Client: What surface does this minibinder cover on its target?

Consultant: It covers a mostly helical patch of an HxlR family transcriptional regulator from Mycobacterium sp. 852002-50816_SCH5313054-b, where aromatic and aliphatic side chains lie beside an arginine-bearing loop. The structures and binding changes we discuss are all computed, not measured in the lab.

Client: The target sequence is: MALLDLLGRRWAMRVIWELRADELTFRQLQQRCSGVSASALNSRLRELREAGILGRGTDGYRLTEEGRSLLQAYEPLGRWAKRWARRQAGVAV

The starting binder, of 63 residues, is: NEEDDEDTPKGREIRSLRRQIRELERFLNFAEANPSKVNPLKVAFFAIEYAVVQKDLSELKKQ

Binder S16, in helix 1, hydrogen bonds to target R10. How does the S16D variant compare in affinity with the reference, meaning the best design so far?

Consultant: It is predicted to fall short of the reference, so S16 stays. No reliable bound arrangement emerges. Aspartate might seem a natural partner for arginine, but this spot may prefer a small, neutral hydroxyl.

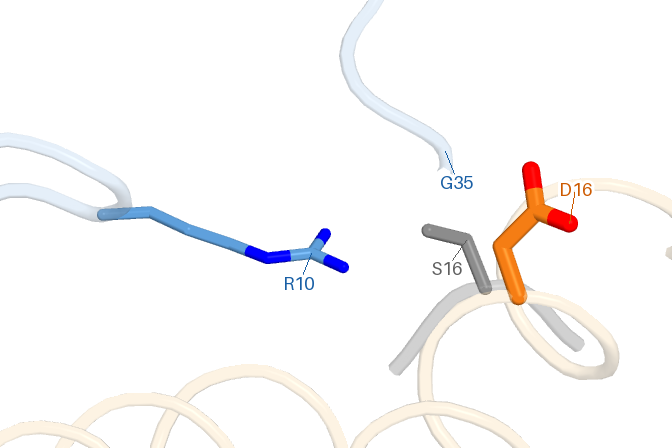
S16D is shown with target R10 and G35, with the old side chain gray, the new one orange and target residues blue. These views use one predicted model apiece and draw its polar contacts as dashes; only those that persist from model to model count as bonds in the text.

Client: Next door, binder L17 rests against target R10. How does L17Q fare?

Consultant: It fares about equally in the prediction, and the reference keeps leucine. Glutamine still lies against R10, which suggests that this contact tolerates a polar side chain.

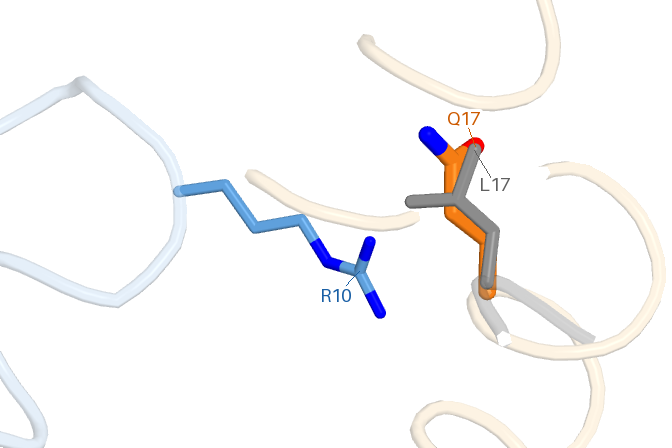
L17Q is shown with target R10.

Client: Binder Q20, also in helix 1, hydrogen bonds to target R10 and leans on W11. Does Q20D reduce affinity?

Consultant: Yes, predicted affinity decreases, and Q20 stays. The variant's placement is uncertain, but aspartate is shorter and lacks the amide, so it may be unable to serve both target residues.

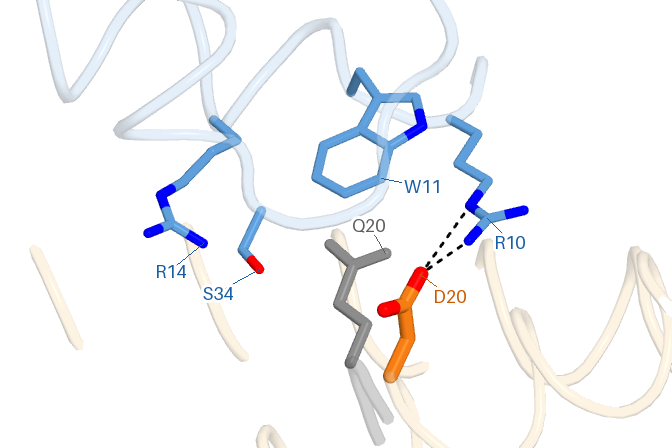
Q20D is shown with target R10, W11, R14 and S34.

Client: In helix 2, binder E49 lies against target R14 and forms a salt bridge with it. Does E49Q favour or disfavour binding?

Consultant: It is predicted to disfavour binding and is set aside. There is no dependable complex to inspect. Glutamine keeps roughly the same shape without the charge, so a negative charge probably helps near these target arginines.

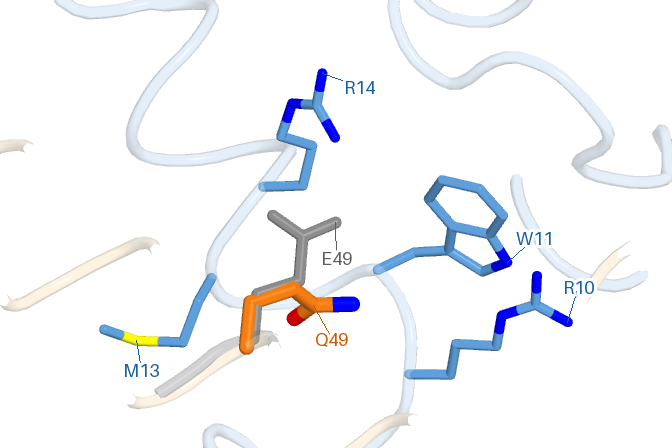
E49Q is laid onto the reference's pose, with target R10, W11, M13 and R14.

Client: Binder Q20 meets target R10 and W11, while binder F46, in helix 2, sits against target R14 and W17. How does Q20I/F46W compare with the reference?

Consultant: Its computed binding falls short, with no trustworthy placement, and neither mutation is kept. Isoleucine cannot make glutamine's hydrogen bond, and tryptophan may be too bulky, but their effects cannot be separated.

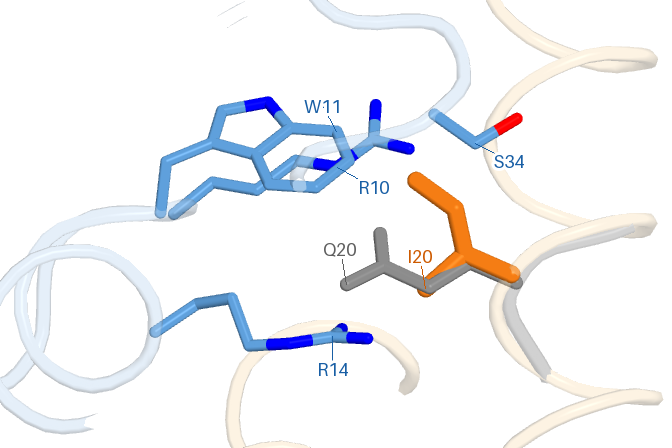
Q20I is laid onto the reference's pose, with target R10, W11, R14 and S34.

Client: Binder P35, in a loop, grazes target K82, and binder L41, in helix 2, nestles among target W17, L71, Y74 and E75. How does P35S/L41Q fare?

Consultant: About equally, by prediction, so the reference stands. S35 still only brushes K82. Q41 keeps the contacts with W17, L71 and E75, loses Y74, and hydrogen bonds to the backbone of L71. That bond may offset the lost nonpolar contact.

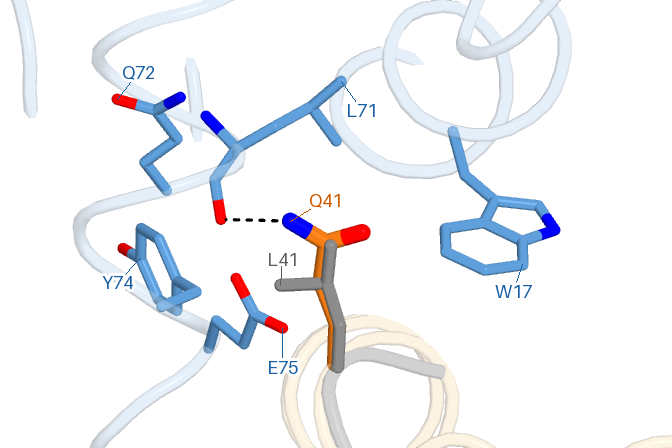
L41Q is shown with target W17, L71, Q72, Y74 and E75.

Client: Binder F46 lies against target R14 and W17, and binder D56, further along helix 2, just reaches target R10. Does F46I/D56E reduce affinity?

Consultant: Yes, modelled affinity drops, and both mutations are discarded. The bound geometry is unresolved. Losing an aromatic ring beside arginine and tryptophan is a plausible cause, though D56E could contribute.

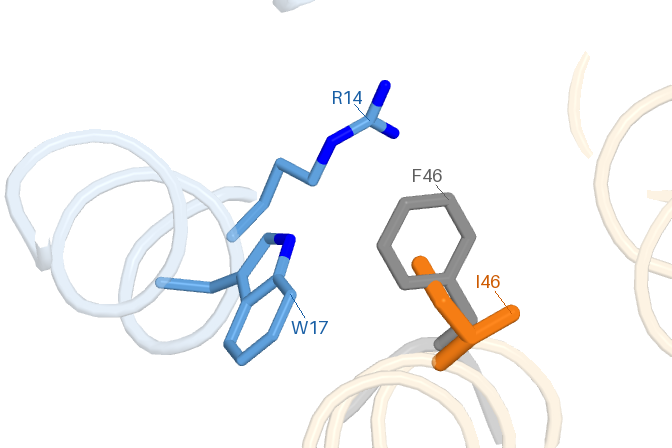
F46I is shown with target R14 and W17.

Client: In helix 1, binder E13 skims target R10, to which binder S16 hydrogen bonds. Does E13S/S16Y favour or disfavour binding?

Consultant: It is expected to disfavour binding, so the reference is unchanged. No convincing complex appears. The pair removes a negative charge near R10 and puts a large ring in place of a small side chain, and either could be costly.

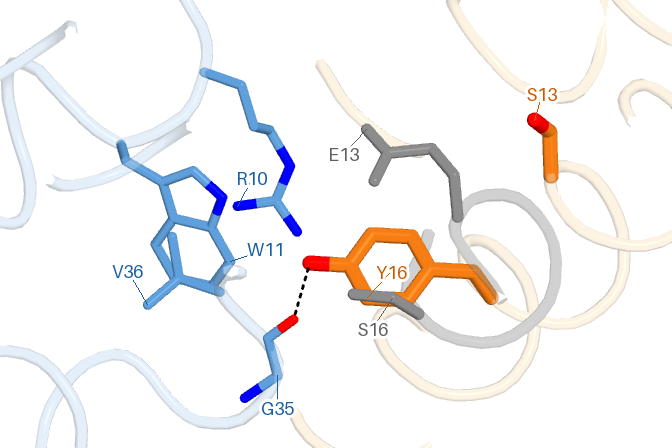
S16Y and E13S are shown with target R10, W11, G35 and V36.

Client: Binder V52, in helix 2, contacts target G8 and R10. How does V52I compare in affinity?

Consultant: It is predicted to outperform the reference and takes its place. I52 sits against G8, though no longer against R10. A larger nonpolar group may fit well over glycine, which has no side chain, but the contacts alone do not explain the gain.

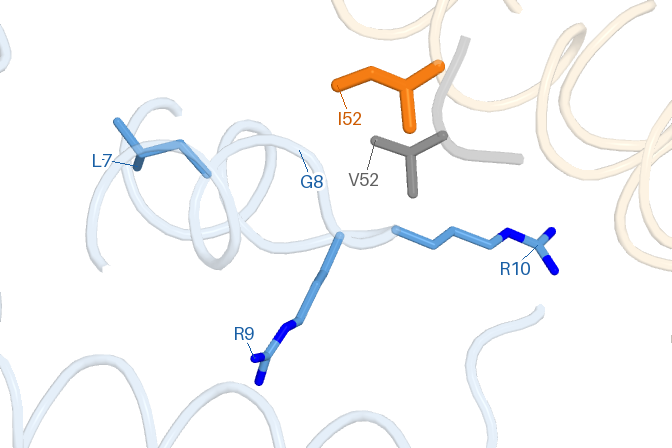
V52I is shown with target L7, G8, R9 and R10.

Client: Binder K42, in helix 2, lies along target W17. How does K42R fare against this new reference?

Consultant: It fares far worse in the prediction, with no reliable placement, and lysine stays. The charge is conserved, so arginine's broader, stiffer tip may fit poorly beside W17.

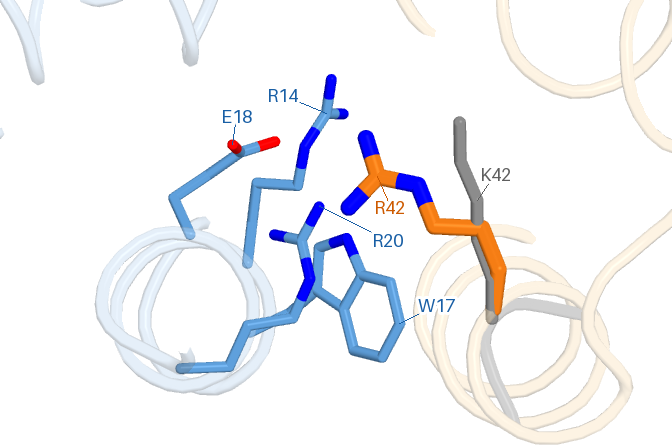
K42R is laid onto the reference's pose, with target R14, W17, E18 and R20.

Client: Binder L17 still rests against target R10. Does L17M reduce affinity?

Consultant: No, predicted affinity increases, and L17M joins V52I in the reference. Methionine touches the same R10. Since glutamine makes little difference here, being both flexible and nonpolar may be what helps it settle along the arginine's hydrocarbon stem.

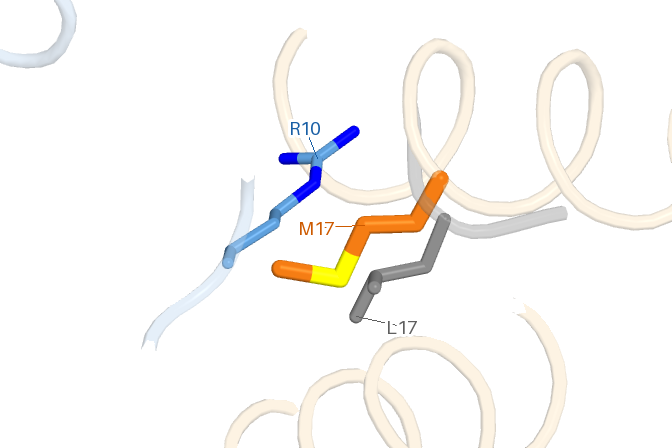
L17M is shown with target R10.

Client: Binder N39, in the loop before helix 2, grazes target W17. Binder A44, within that helix, now only brushes target Y74 and G78. Does N39D/A44V favour or disfavour binding?

Consultant: It is predicted to favour binding strongly, and both mutations enter the reference. D39 remains in marginal contact with W17, while V44 presses against target Y74 and L77. Valine plausibly fills a nonpolar gap, and aspartate might stabilise the start of the helix, but neither can be credited alone.

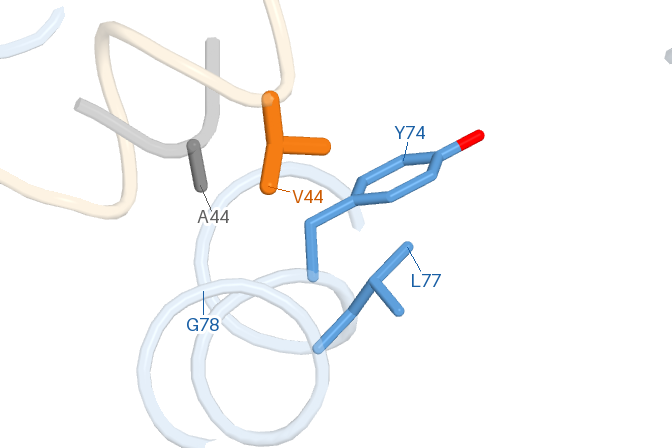
A44V is shown with target Y74, L77 and G78.

Client: In helix 2, binder I48 sits against target M13 and Y74, and binder E49 has its salt bridge to target R14. How does I48W/E49D compare with the reference?

Consultant: Its predicted affinity falls far short, and it is dropped. W48 keeps M13 and hydrogen bonds to the backbone of target L7, but loses Y74. D49 touches R14 without the salt bridge, and binder E23 gains a hydrogen bond to target S34. The new bonds apparently cannot make up for the losses, though either mutation could be responsible.

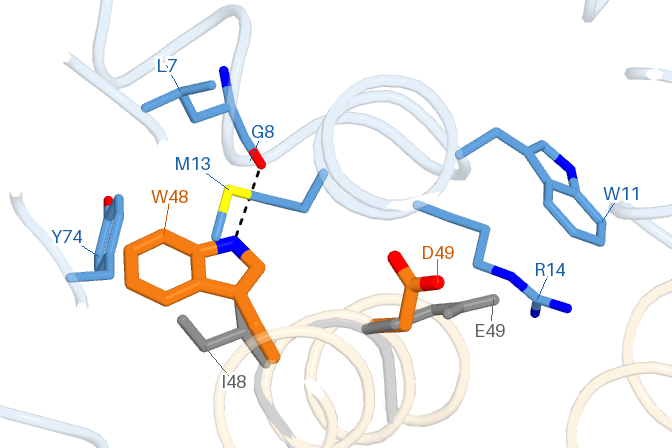
I48W and E49D are shown with target L7, G8, W11, M13, R14 and Y74.

Client: Binder K62, near the end of helix 2, has no consistent contact with the target. How does K62R fare?

Consultant: Its computed binding is about equal, and K62 stays. Arginine also remains clear of the target, which probably explains the indifference. Elsewhere, binder P40 loses contact with target K82 at no evident cost.

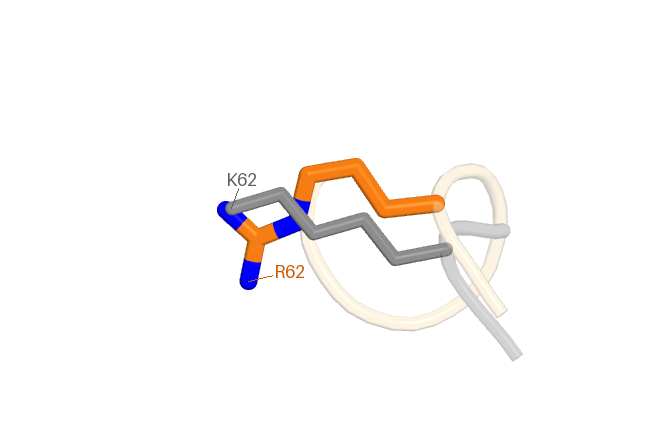
K62R is shown with no target residue near enough to be drawn.

Client: Binder I52 covers target G8. Does I52A reduce affinity?

Consultant: No, predicted affinity seems steady, and the reference keeps isoleucine. A52 only skims target G8, R9 and R10. Binder P35 gains contacts with target A85 and R86, while binder E49 gains target R10 and loses its salt bridge to R14. These shifts may compensate for the smaller side chain, so bulk at 52 is not the whole story.

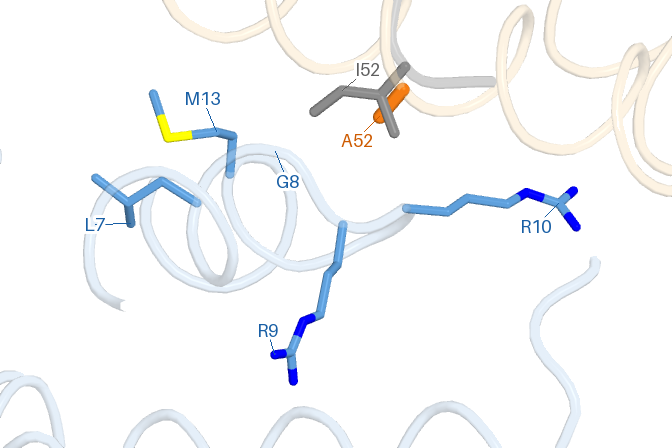
I52A is shown with target L7, G8, R9, R10 and M13.

Client: Binder F46 still lies against target R14 and W17. Does F46M alone favour or disfavour binding?

Consultant: It strongly disfavours binding in the prediction, so F46 stays. Methionine reaches the same residues, which suggests that the kind of contact matters. A flat aromatic ring can interact with arginine and tryptophan in ways that a flexible chain may not reproduce.

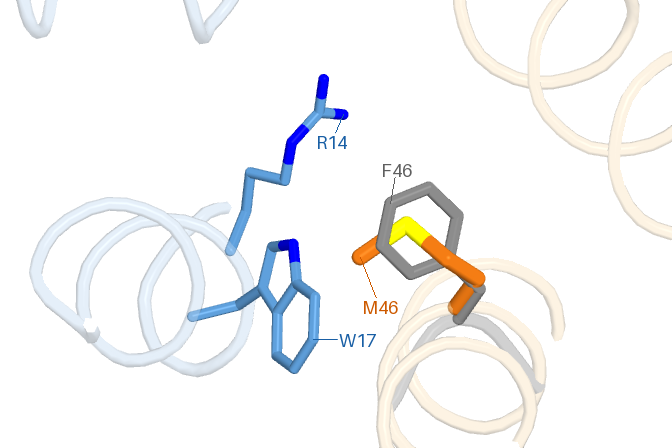
F46M is shown with target R14 and W17.

Client: Binder E23, in helix 1, lightly touches target S34. How does E23K compare with the reference?

Consultant: It is predicted to match the reference closely and is not adopted. K23 hydrogen bonds to S34, but such a bond at the interface edge may gain little over bonding with water.

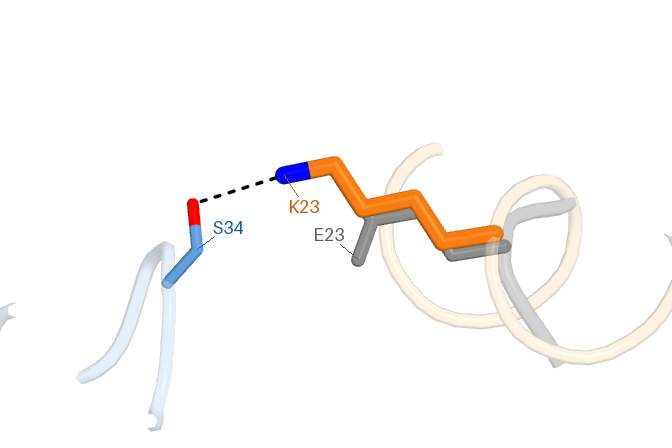
E23K is shown with target S34.

Client: Which design is best overall?

Consultant: It is the one carrying L17M/N39D/A44V/V52I, which has a confidently modelled interface and is predicted to bind far better than the start. Its sequence is: NEEDDEDTPKGREIRSMRRQIRELERFLNFAEANPSKVDPLKVVFFAIEYAIVQKDLSELKKQ

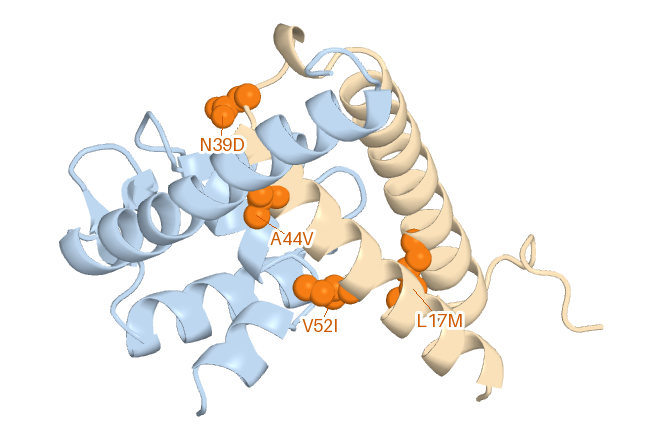
The whole final complex is shown with the target pale blue, the binder pale orange and the side chains that differ from the start as orange spheres.

Client: What does this target want from a binder?

Consultant: The predictions favour a largely nonpolar face on helix 2. Binder L41, V44, F45 and I48 together cover target M13, I16, W17, L71, Y74 and L77, although the case for F45 rests on contacts alone, and V44 is favoured in company with D39. Around target R14 and W17, the preferences are phenylalanine at binder position 46, lysine at 42 and glutamate at 49, even though one variant loses that salt bridge without penalty.

On helix 1, they favour surrounding target R10 with hydrogen bonds from binder S16 and Q20 and a flexible, nonpolar M17. In the final model, binder E13 also forms a salt bridge with R10, and S16 bonds to the backbone of target G35.

Over target G8, isoleucine is preferred to valine at binder position 52, yet alanine does about as well in the later background. Binder positions 23 and 62 tolerate the mutations tried, as do 35 and 41 together. The predictions argue against aspartate at 16 or 20, a neutral amide at 49, and seemingly mild swaps such as K42R and F46M. Large aromatic replacements at 16, 46 and 48 also call for caution, though each appears only alongside another mutation.